# A nanobody against a bacterial glutaredoxin

Target, a bacterial glutaredoxin: MSTQTPEITIYSTAVCPYCVAAKNFLKSKGRTWNEVRIDLDPAEREKMMALTRRTSVPQIFVGEVHVGGYDDMMALHRAGKLEPLFAGQGA

Starting nanobody binder, numbered sequentially along the chain: QVQLQESGGGLVQAGGSLRLSCAASGSISSDDAMGWYRQAPGKQREFVAISRDEKTYSAGSVKGRFTISRDNAKNTVYLQMNSLEPEDTAVYYCNVFEDHRFYWGQGTQVTVSA

Structure prediction before any mutation:
């Protein structure tokens, strides 16, 4: 089976500057994402908080890996560790 | 690294019960999430239940029928499934969320006949 690029999921809200920043960065890398609006779905907010121990958005998952928020993603990018993750390699 | 082994699946008539078990290798603390997901043929994998920090969370579709429980001393999570319906037919996957990563078992088949 050929390697598929992992799907990206972003937990977000309607008014979220760092969510916009995260999406713009992903778009600049040619990536799309599944968006989960926690302001519209309280059960998804509870799940996000239970999994991440975070109350803030964005929360970014690449495949099976929780990257964290915008600052966490950009830190991986600066360290050269984000590109392997986008390619389906672990962090 | 976490390795997971599910057991307890099988064939059961509607209205029946099954109890799934999943043993995890390695050090799993009570503040790591352990849980269950399921995937029916032709459908996306669906959240069923998770346990973390002595609390539990369940999907609405199974609330009141399925109960997740956990034995931290044995690194084992259980799913008690009661009042089973044909639409509960799926491969059930054990899951751990540890150190920012999901780990999955191989799955155990549950088939509910009418």
């Amino acid at each position: 089976m050929s390697t598929q690029t992992p799907e990206i999921t972003i937990y977000s809200t309607a008014v979220c500057p760092y969510c916009v920043a995260a999406k713009n960065f992903l778009k600049s890398k040619g990536r799309t994402w599944n968006e989960v609006r926690i302001d519209l779905d309280p059960a998804e907010r509870e799940k996000m908080m239970a999994l991440t121990r975070r109350t803030s958005v964005p929360q970014i998952f690449v495949g099976e890996v929780h990257v964290g928020g915008y600052d966490d993603m950009m830190a991986l990018h600066r360290a050269g560790k984000l590109e392997p993750l986008f390619a389906g390699q672990g962090a | 690294q976490v390795q997971l082994q599910e057991s307890g699946g099988g064939l059961v008539q509607a209205g029946g019960s099954l109890r799934l078990s999943c043993a995890a290798s390695g050090s799993i603390s009570s503040d790591d999430a352990m849980g269950w997901y399921r995937q029916a043929p032709g459908k996306q994998r669906e959240f069923v239940a998770i346990s973390r920090d002595e609390k539990t969370y369940s999907a609405g579709s199974v609330k009141g029928r399925f109960t997740i429980s956990r034995d931290n001393a044995k690194n084992t999570v259980y799913l008690q499934m009661n009042s089973l319906e044909p639409e509960d037919t799926a491969v059930y996957y054990c899951n751990v969320f540890e150190d920012h990563r999901f780990y999955w078992g191989q799955g155990t088949q549950v088939t509910v006949s009418a």

Every structure and outcome here was computed, and none was measured.

## CDR3 and the target strand around His66

The first step was Y57V+S58Y+F102W. Binder Tyr57 rested on target Ala50, and Ser58 had no steady partner. Binder Phe102 lay against target Leu51, Phe61 and Glu64, with a backbone hydrogen bond to the last. Predicted affinity fell. No reliable pose emerged, so no single replacement could be blamed, and the starting design remained the template for the next step.

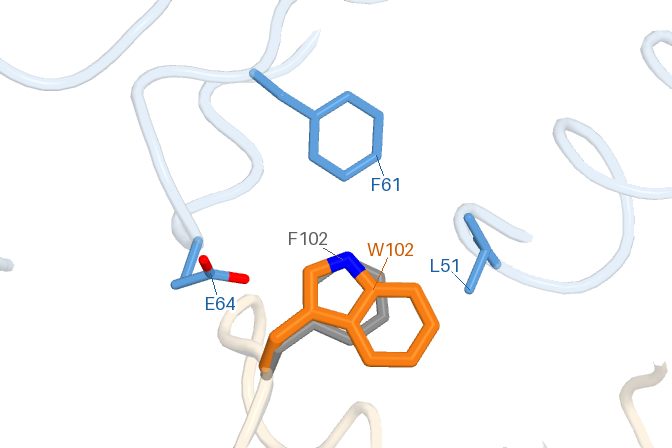
F102W beside target Leu51, Phe61 and Glu64, with the old side chain gray, the new one orange and target residues blue. In every panel, a dashed line is a polar contact in that particular model; some don't hold up in repeat predictions, and the text doesn't count them.

Next came F97D+F102Y. Binder Phe97 shared target Leu51 and Phe61 with Phe102 and also reached target His66. The pair was predicted to impair binding, and the pose became uncertain. A carboxylate may have been costly on such a nonpolar surface, though it was not tested alone.

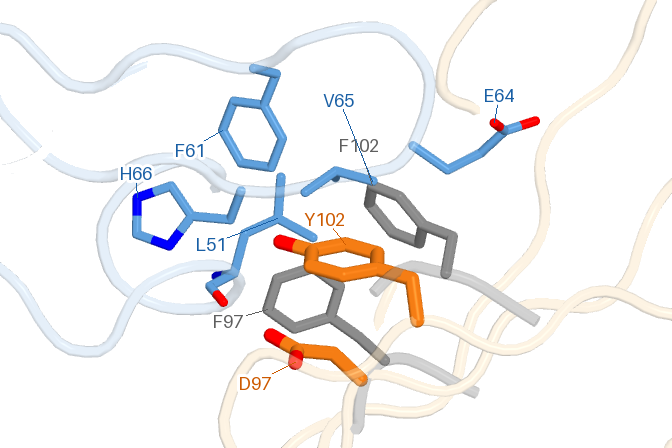
F97D and F102Y with target Leu51, Phe61 and His66.

In T56I+H100Y+F102Q, binder Thr56 had no lasting contact, His100 bonded backbone to backbone with target His66, and Phe102 covered the same patch as before. This ranked worse, again without a dependable pose. Polar glutamine was perhaps a poor substitute for the ring.

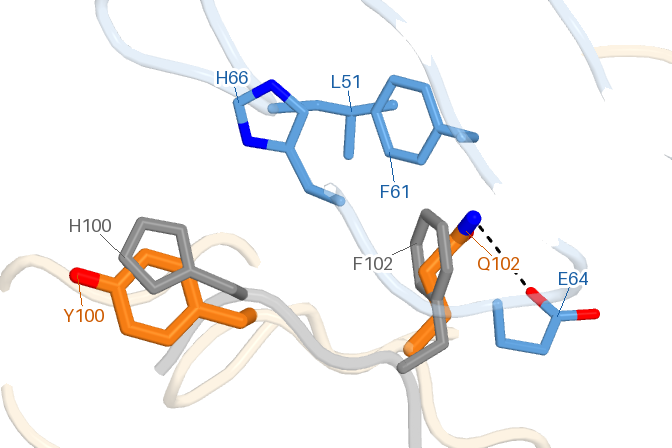
H100Y and F102Q with target Leu51, Phe61, Glu64 and His66.

H100N then changed only the binder residue paired with target His66. Computed binding went up, and this became the template. Asn100 kept the backbone bond and also settled against His66, although binder Asp31 lost its salt bridge to target Arg53. The smaller amide may have fitted more comfortably there.

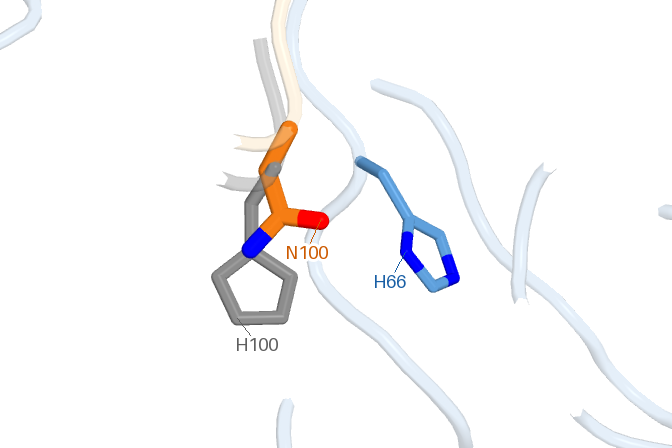
H100N beside target His66.

D99G+N100G+F102K replaced binder Asp99, which had no steady contact, together with Asn100 and Phe102, both paired with the target backbone. Predicted affinity fell sharply, and no pose was trustworthy. Glycines could have loosened the loop, while lysine brought a charge to the nonpolar patch.

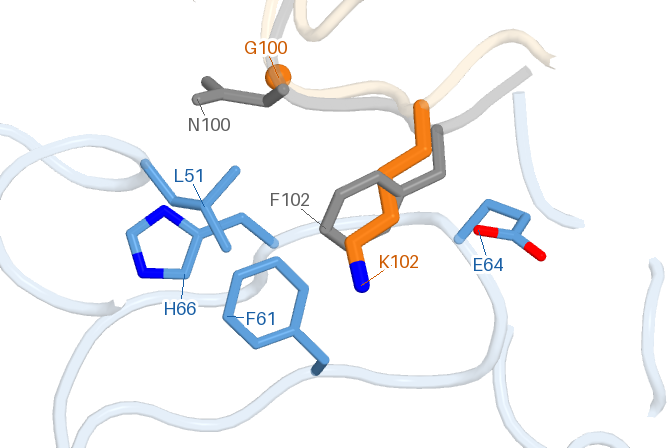
N100G and F102K with target Leu51, Phe61, Glu64 and His66.

R101H altered the intervening binder residue, an arginine lying along target Glu64 and Val65. It ranked far worse, with no convincing pose. Since this replacement stood alone, we can place the loss here. Arginine's reach, or its charge near Glu64, probably mattered.

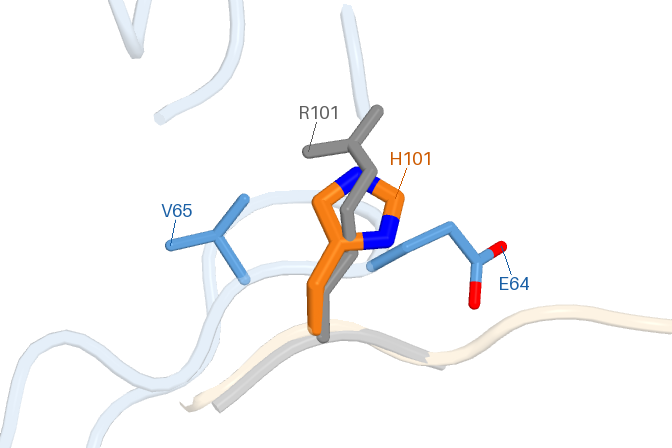
R101H with target Glu64 and Val65.

## CDR2, CDR3 and the surface around target Leu51

In D53Q+Y57F+F102G, binder Asp53 had formed a salt bridge with target Arg53, Tyr57 had touched target Ala50, and Phe102 had covered target Leu51 and Phe61. Computed binding went down steeply, leaving the pose unresolved. Losing either the charge pair or the ring could have been responsible.

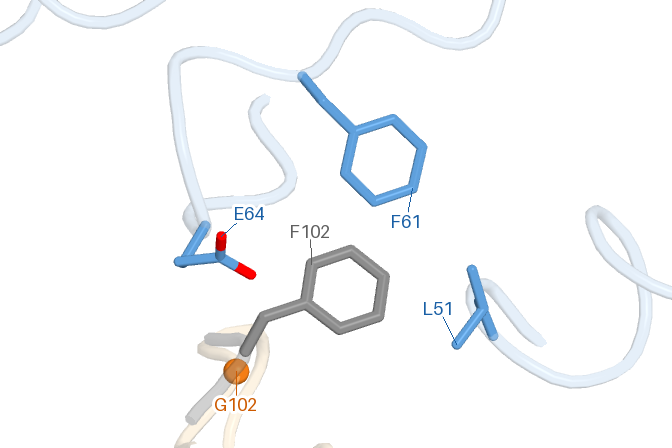
F102G with target Leu51, Phe61 and Glu64.

I50Y+R101Y replaced binder Ile50, which sat on target Lys47 and Leu51, and Arg101, which ran along target Glu64 and Val65. The pair was expected to reduce affinity. Tyr50 met target Ala50 and Leu51, while Tyr101 only grazed Glu64. The binder gained some contacts, including the Asp31 salt bridge, but lost its CDR3 backbone bonds to target Glu64 and His66. That suggested the bulky rings had shifted the loop off the strand.

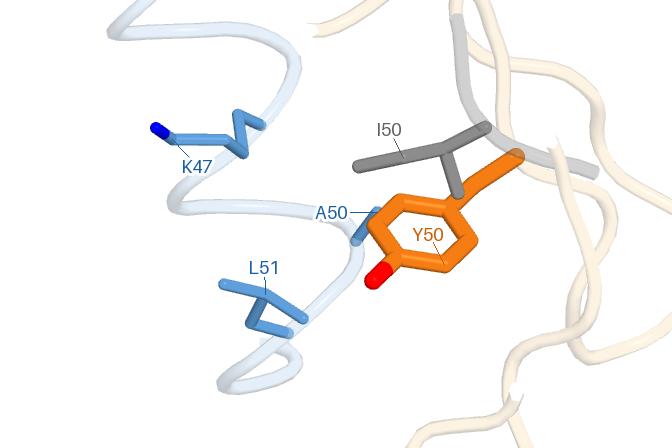
I50Y with target Lys47, Ala50 and Leu51.

With R101K+F102S, the binder's neighbors at target Glu64 changed together: Arg101, which also touched target Val65, and Phe102, which also touched target Leu51 and Phe61. The design ranked much worse and had no reliable pose. Lysine preserved the charge, but serine probably offered too little nonpolar surface. Their effects could not be separated.

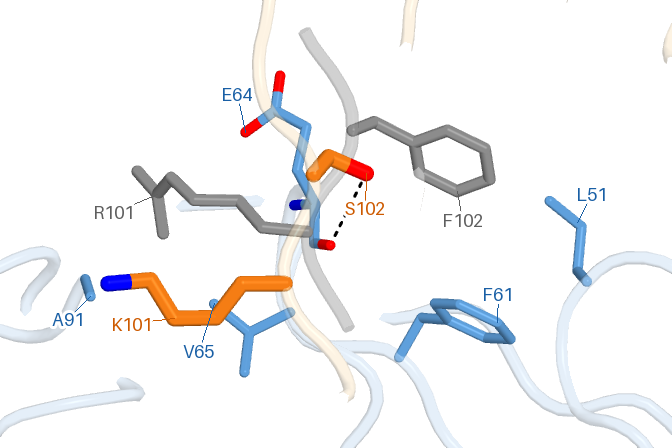
R101K and F102S with target Leu51, Phe61, Glu64 and Val65.

The step Y57T+F97M+F102L exchanged the binder's tyrosine on target Ala50 and both phenylalanines on target Leu51 and Phe61. Predicted affinity rose greatly, and all three replacements entered the template. Thr57 now touched target Ala43 and Glu46. Met97 kept the old ring's partners, and Leu102 retained Phe61 and the backbone bond to Glu64.

Elsewhere, binder Ala33 reached target Leu51, Tyr37 reached target Lys47, and Asp31 regained its salt bridge, while Arg52 and Asn100 gave up some contact. Slimmer side chains may have let the surfaces sit closer, though this step alone could not divide the credit.

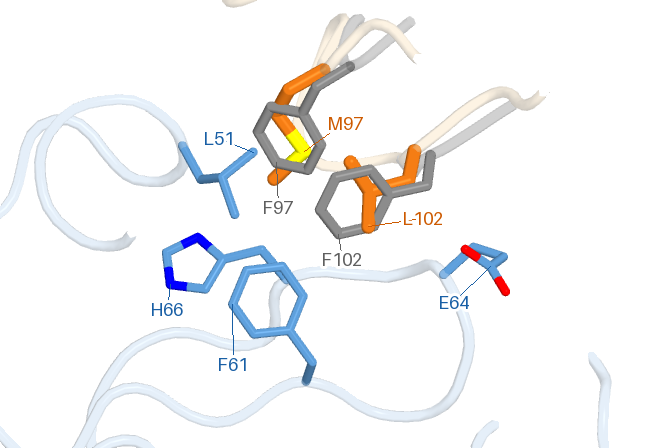
F97M and F102L with target Leu51, Phe61, Glu64 and His66.

## The rim and the target helix

D32N+E98I removed two binder carboxylates, neither in steady contact with the target. The pair was predicted to improve binding and joined the template. Neither new residue made a steady contact either, so the contacts did not explain the gain. Overall charge or loop shape may have contributed.

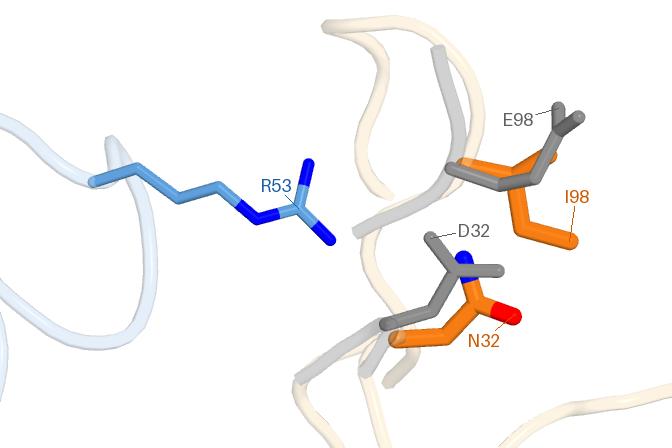
D32N and E98I with target Arg53.

T57Y restored the binder's original tyrosine where threonine had touched target Ala43 and Glu46. Computed binding went down sharply. Tyr57 touched only Glu46, and binder Arg52 regained a hydrogen bond to the backbone of target Leu51. However, binder Lys55 lost its salt bridge to Glu46, Asp31 its backbone bond to target Arg53, and Met97 its contact with target His66. The ring apparently disturbed the whole fit, which suggested that threonine had contributed to the earlier gain.

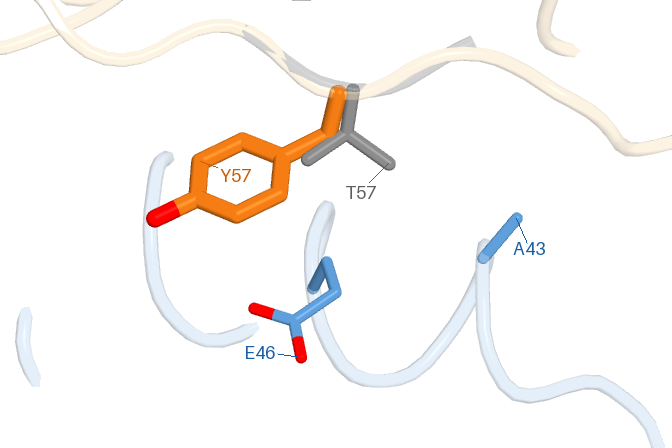
T57Y with target Ala43 and Glu46.

A59W enlarged a binder alanine that just brushed target Ala43. It ranked worse than the template. The tryptophan reached target Asp41 and Ala43, but binder Phe47 lost Ala43 and Asp31 lost its backbone bond. The added bulk seems to have displaced existing contacts.

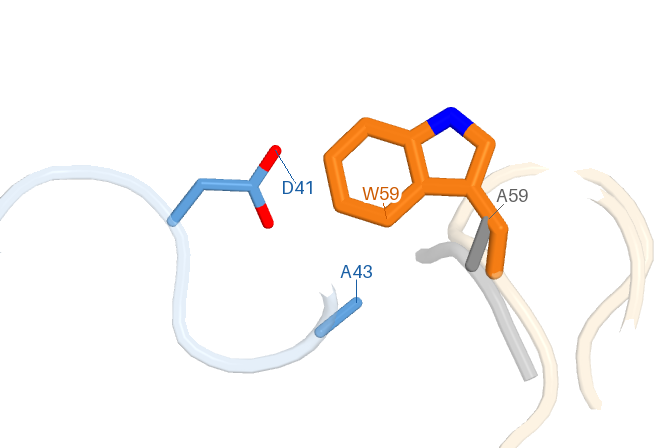
A59W with target Asp41 and Ala43.

## Charged and polar contacts

D31K reversed the charge of a binder residue that held target Arg53 through a salt bridge and a backbone hydrogen bond. Predicted affinity was essentially unchanged, and the template stayed. Lys31 hardly touched Arg53, so those bonds were probably worth little, as is common where water competes for charged groups.

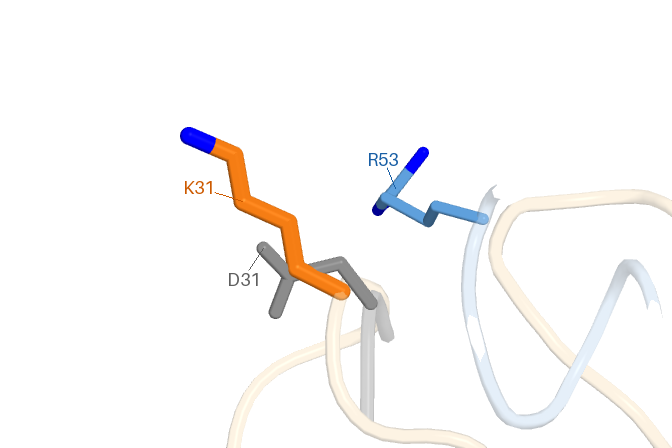
D31K beside target Arg53.

N100R lengthened the binder residue whose backbone paired with target His66. It ranked about the same and was not kept. Arg100 preserved that pairing, lay against His66 and added hydrogen bonds to the backbone of target His66 and Val67. It also approached the positive target Arg54, and binder Met97 lost His66. Gains and costs may have cancelled.

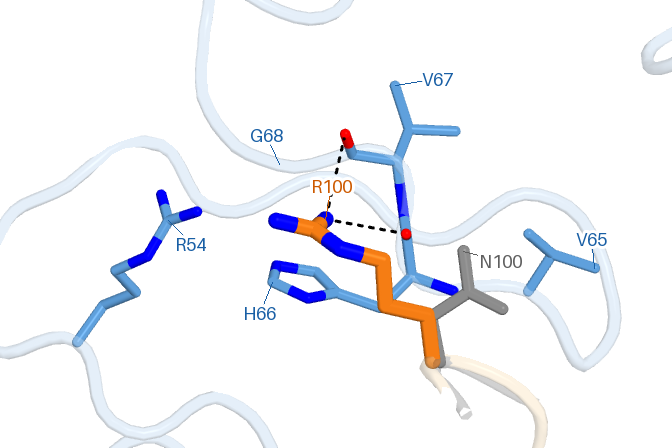
N100R with target Arg54, His66 and Val67.

K55R replaced the binder lysine that formed a salt bridge with target Glu46. Computed binding held level, and the template kept its lysine. Arginine made the same bridge, so either positive side chain seemed adequate.

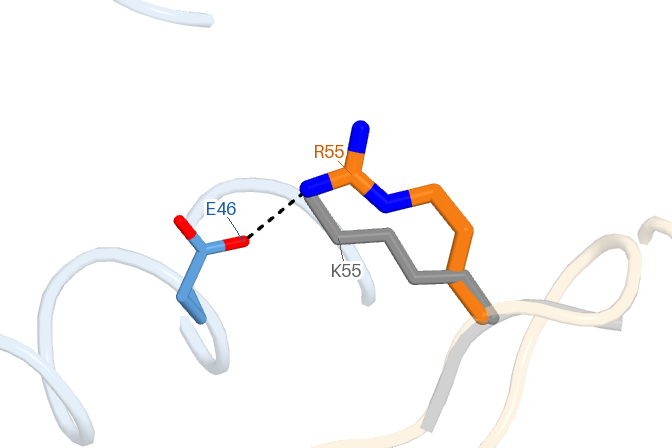
K55R beside target Glu46.

In D31T+R52Q+R101K, binder Asp31 had bonded to target Arg53, and Arg101 by now rested on target Ala91. Binder Arg52 had hydrogen-bonded to the backbone of target Ala50 and lain against Arg53 despite their like charges. The combination was expected to reduce affinity severely, and it gave no credible pose. Because Asp31 had proved replaceable, the two arginines were the likelier cause.

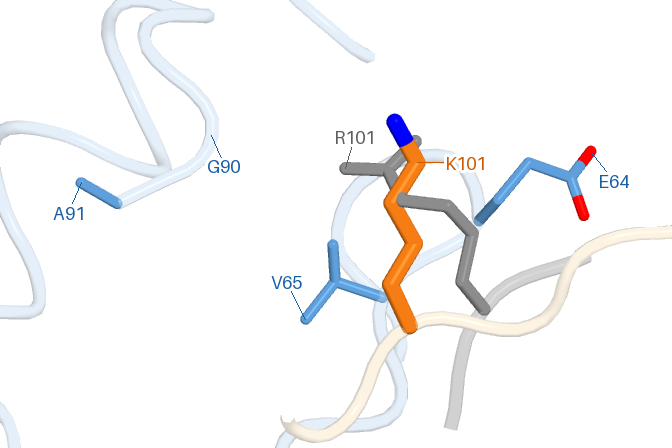
R101K with target Glu64, Val65 and Ala91.

## The target helix and Phe61

T57Y+M97F returned rings to binder position 57, where threonine touched target Ala43 and Glu46, and position 97, where methionine touched target Leu51, Phe61 and His66. Predicted affinity fell a long way. Tyr57 lay on Glu46 and target Ala50, and Phe97 missed Phe61. The binder also lost the Lys55 salt bridge and some packing by Ala33 and Ile50. T57Y alone had already been very costly, so phenylalanine's share remained unclear.

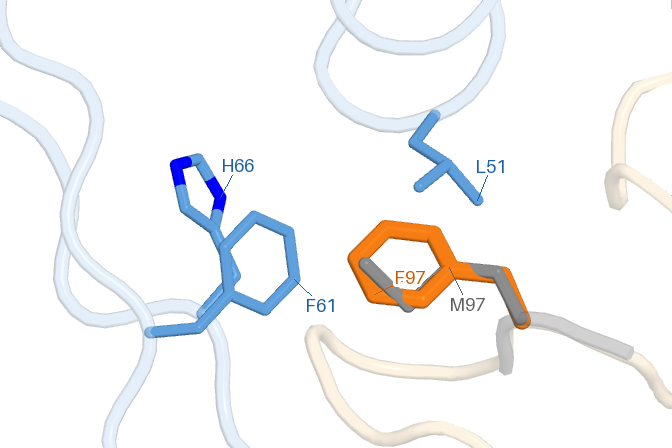
M97F with target Leu51, Phe61 and His66.

## The interface as a whole

The best design carried D32N+Y57T+F97M+E98I+H100N+F102L. It ranked far better than the start, and its interface was modelled with confidence.

Its sequence: QVQLQESGGGLVQAGGSLRLSCAASGSISSDNAMGWYRQAPGKQREFVAISRDEKTTSAGSVKGRFTISRDNAKNTVYLQMNSLEPEDTAVYYCNVMIDNRLYWGQGTQVTVSA

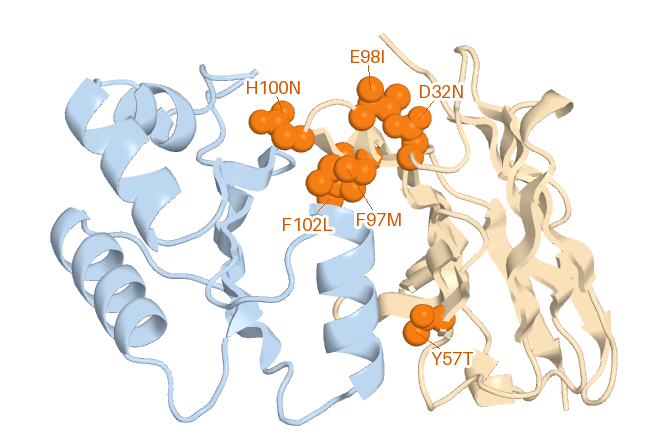
The whole final complex, with the target pale blue, the binder pale orange and side chains that differ from the start as orange spheres.

The predictions favored nonpolar cover for target Leu51 and Phe61, supplied by binder Ala33, Ile50, Met97 and Leu102. Methionine and leucine succeeded only as part of a group, but every design with a charged, polar or very small residue at binder position 97 or 102 ranked worse.

They also favored CDR3 backbone pairing with target Glu64 and His66, with binder Trp104 bonded to Glu64. Asparagine or arginine suited binder position 100. Arginine looked worth keeping at 101 and, less certainly, at 52, while neutral residues at 32 and 98 helped as a pair.

Along the target helix, the predictions favored a compact threonine at binder position 57 and accepted lysine or arginine at 55, opposite target Glu46. The charge at binder position 31 mattered little. The things to avoid were large rings at binder positions 57 and 59, and possibly 50, where they touched the helix but cost contacts elsewhere.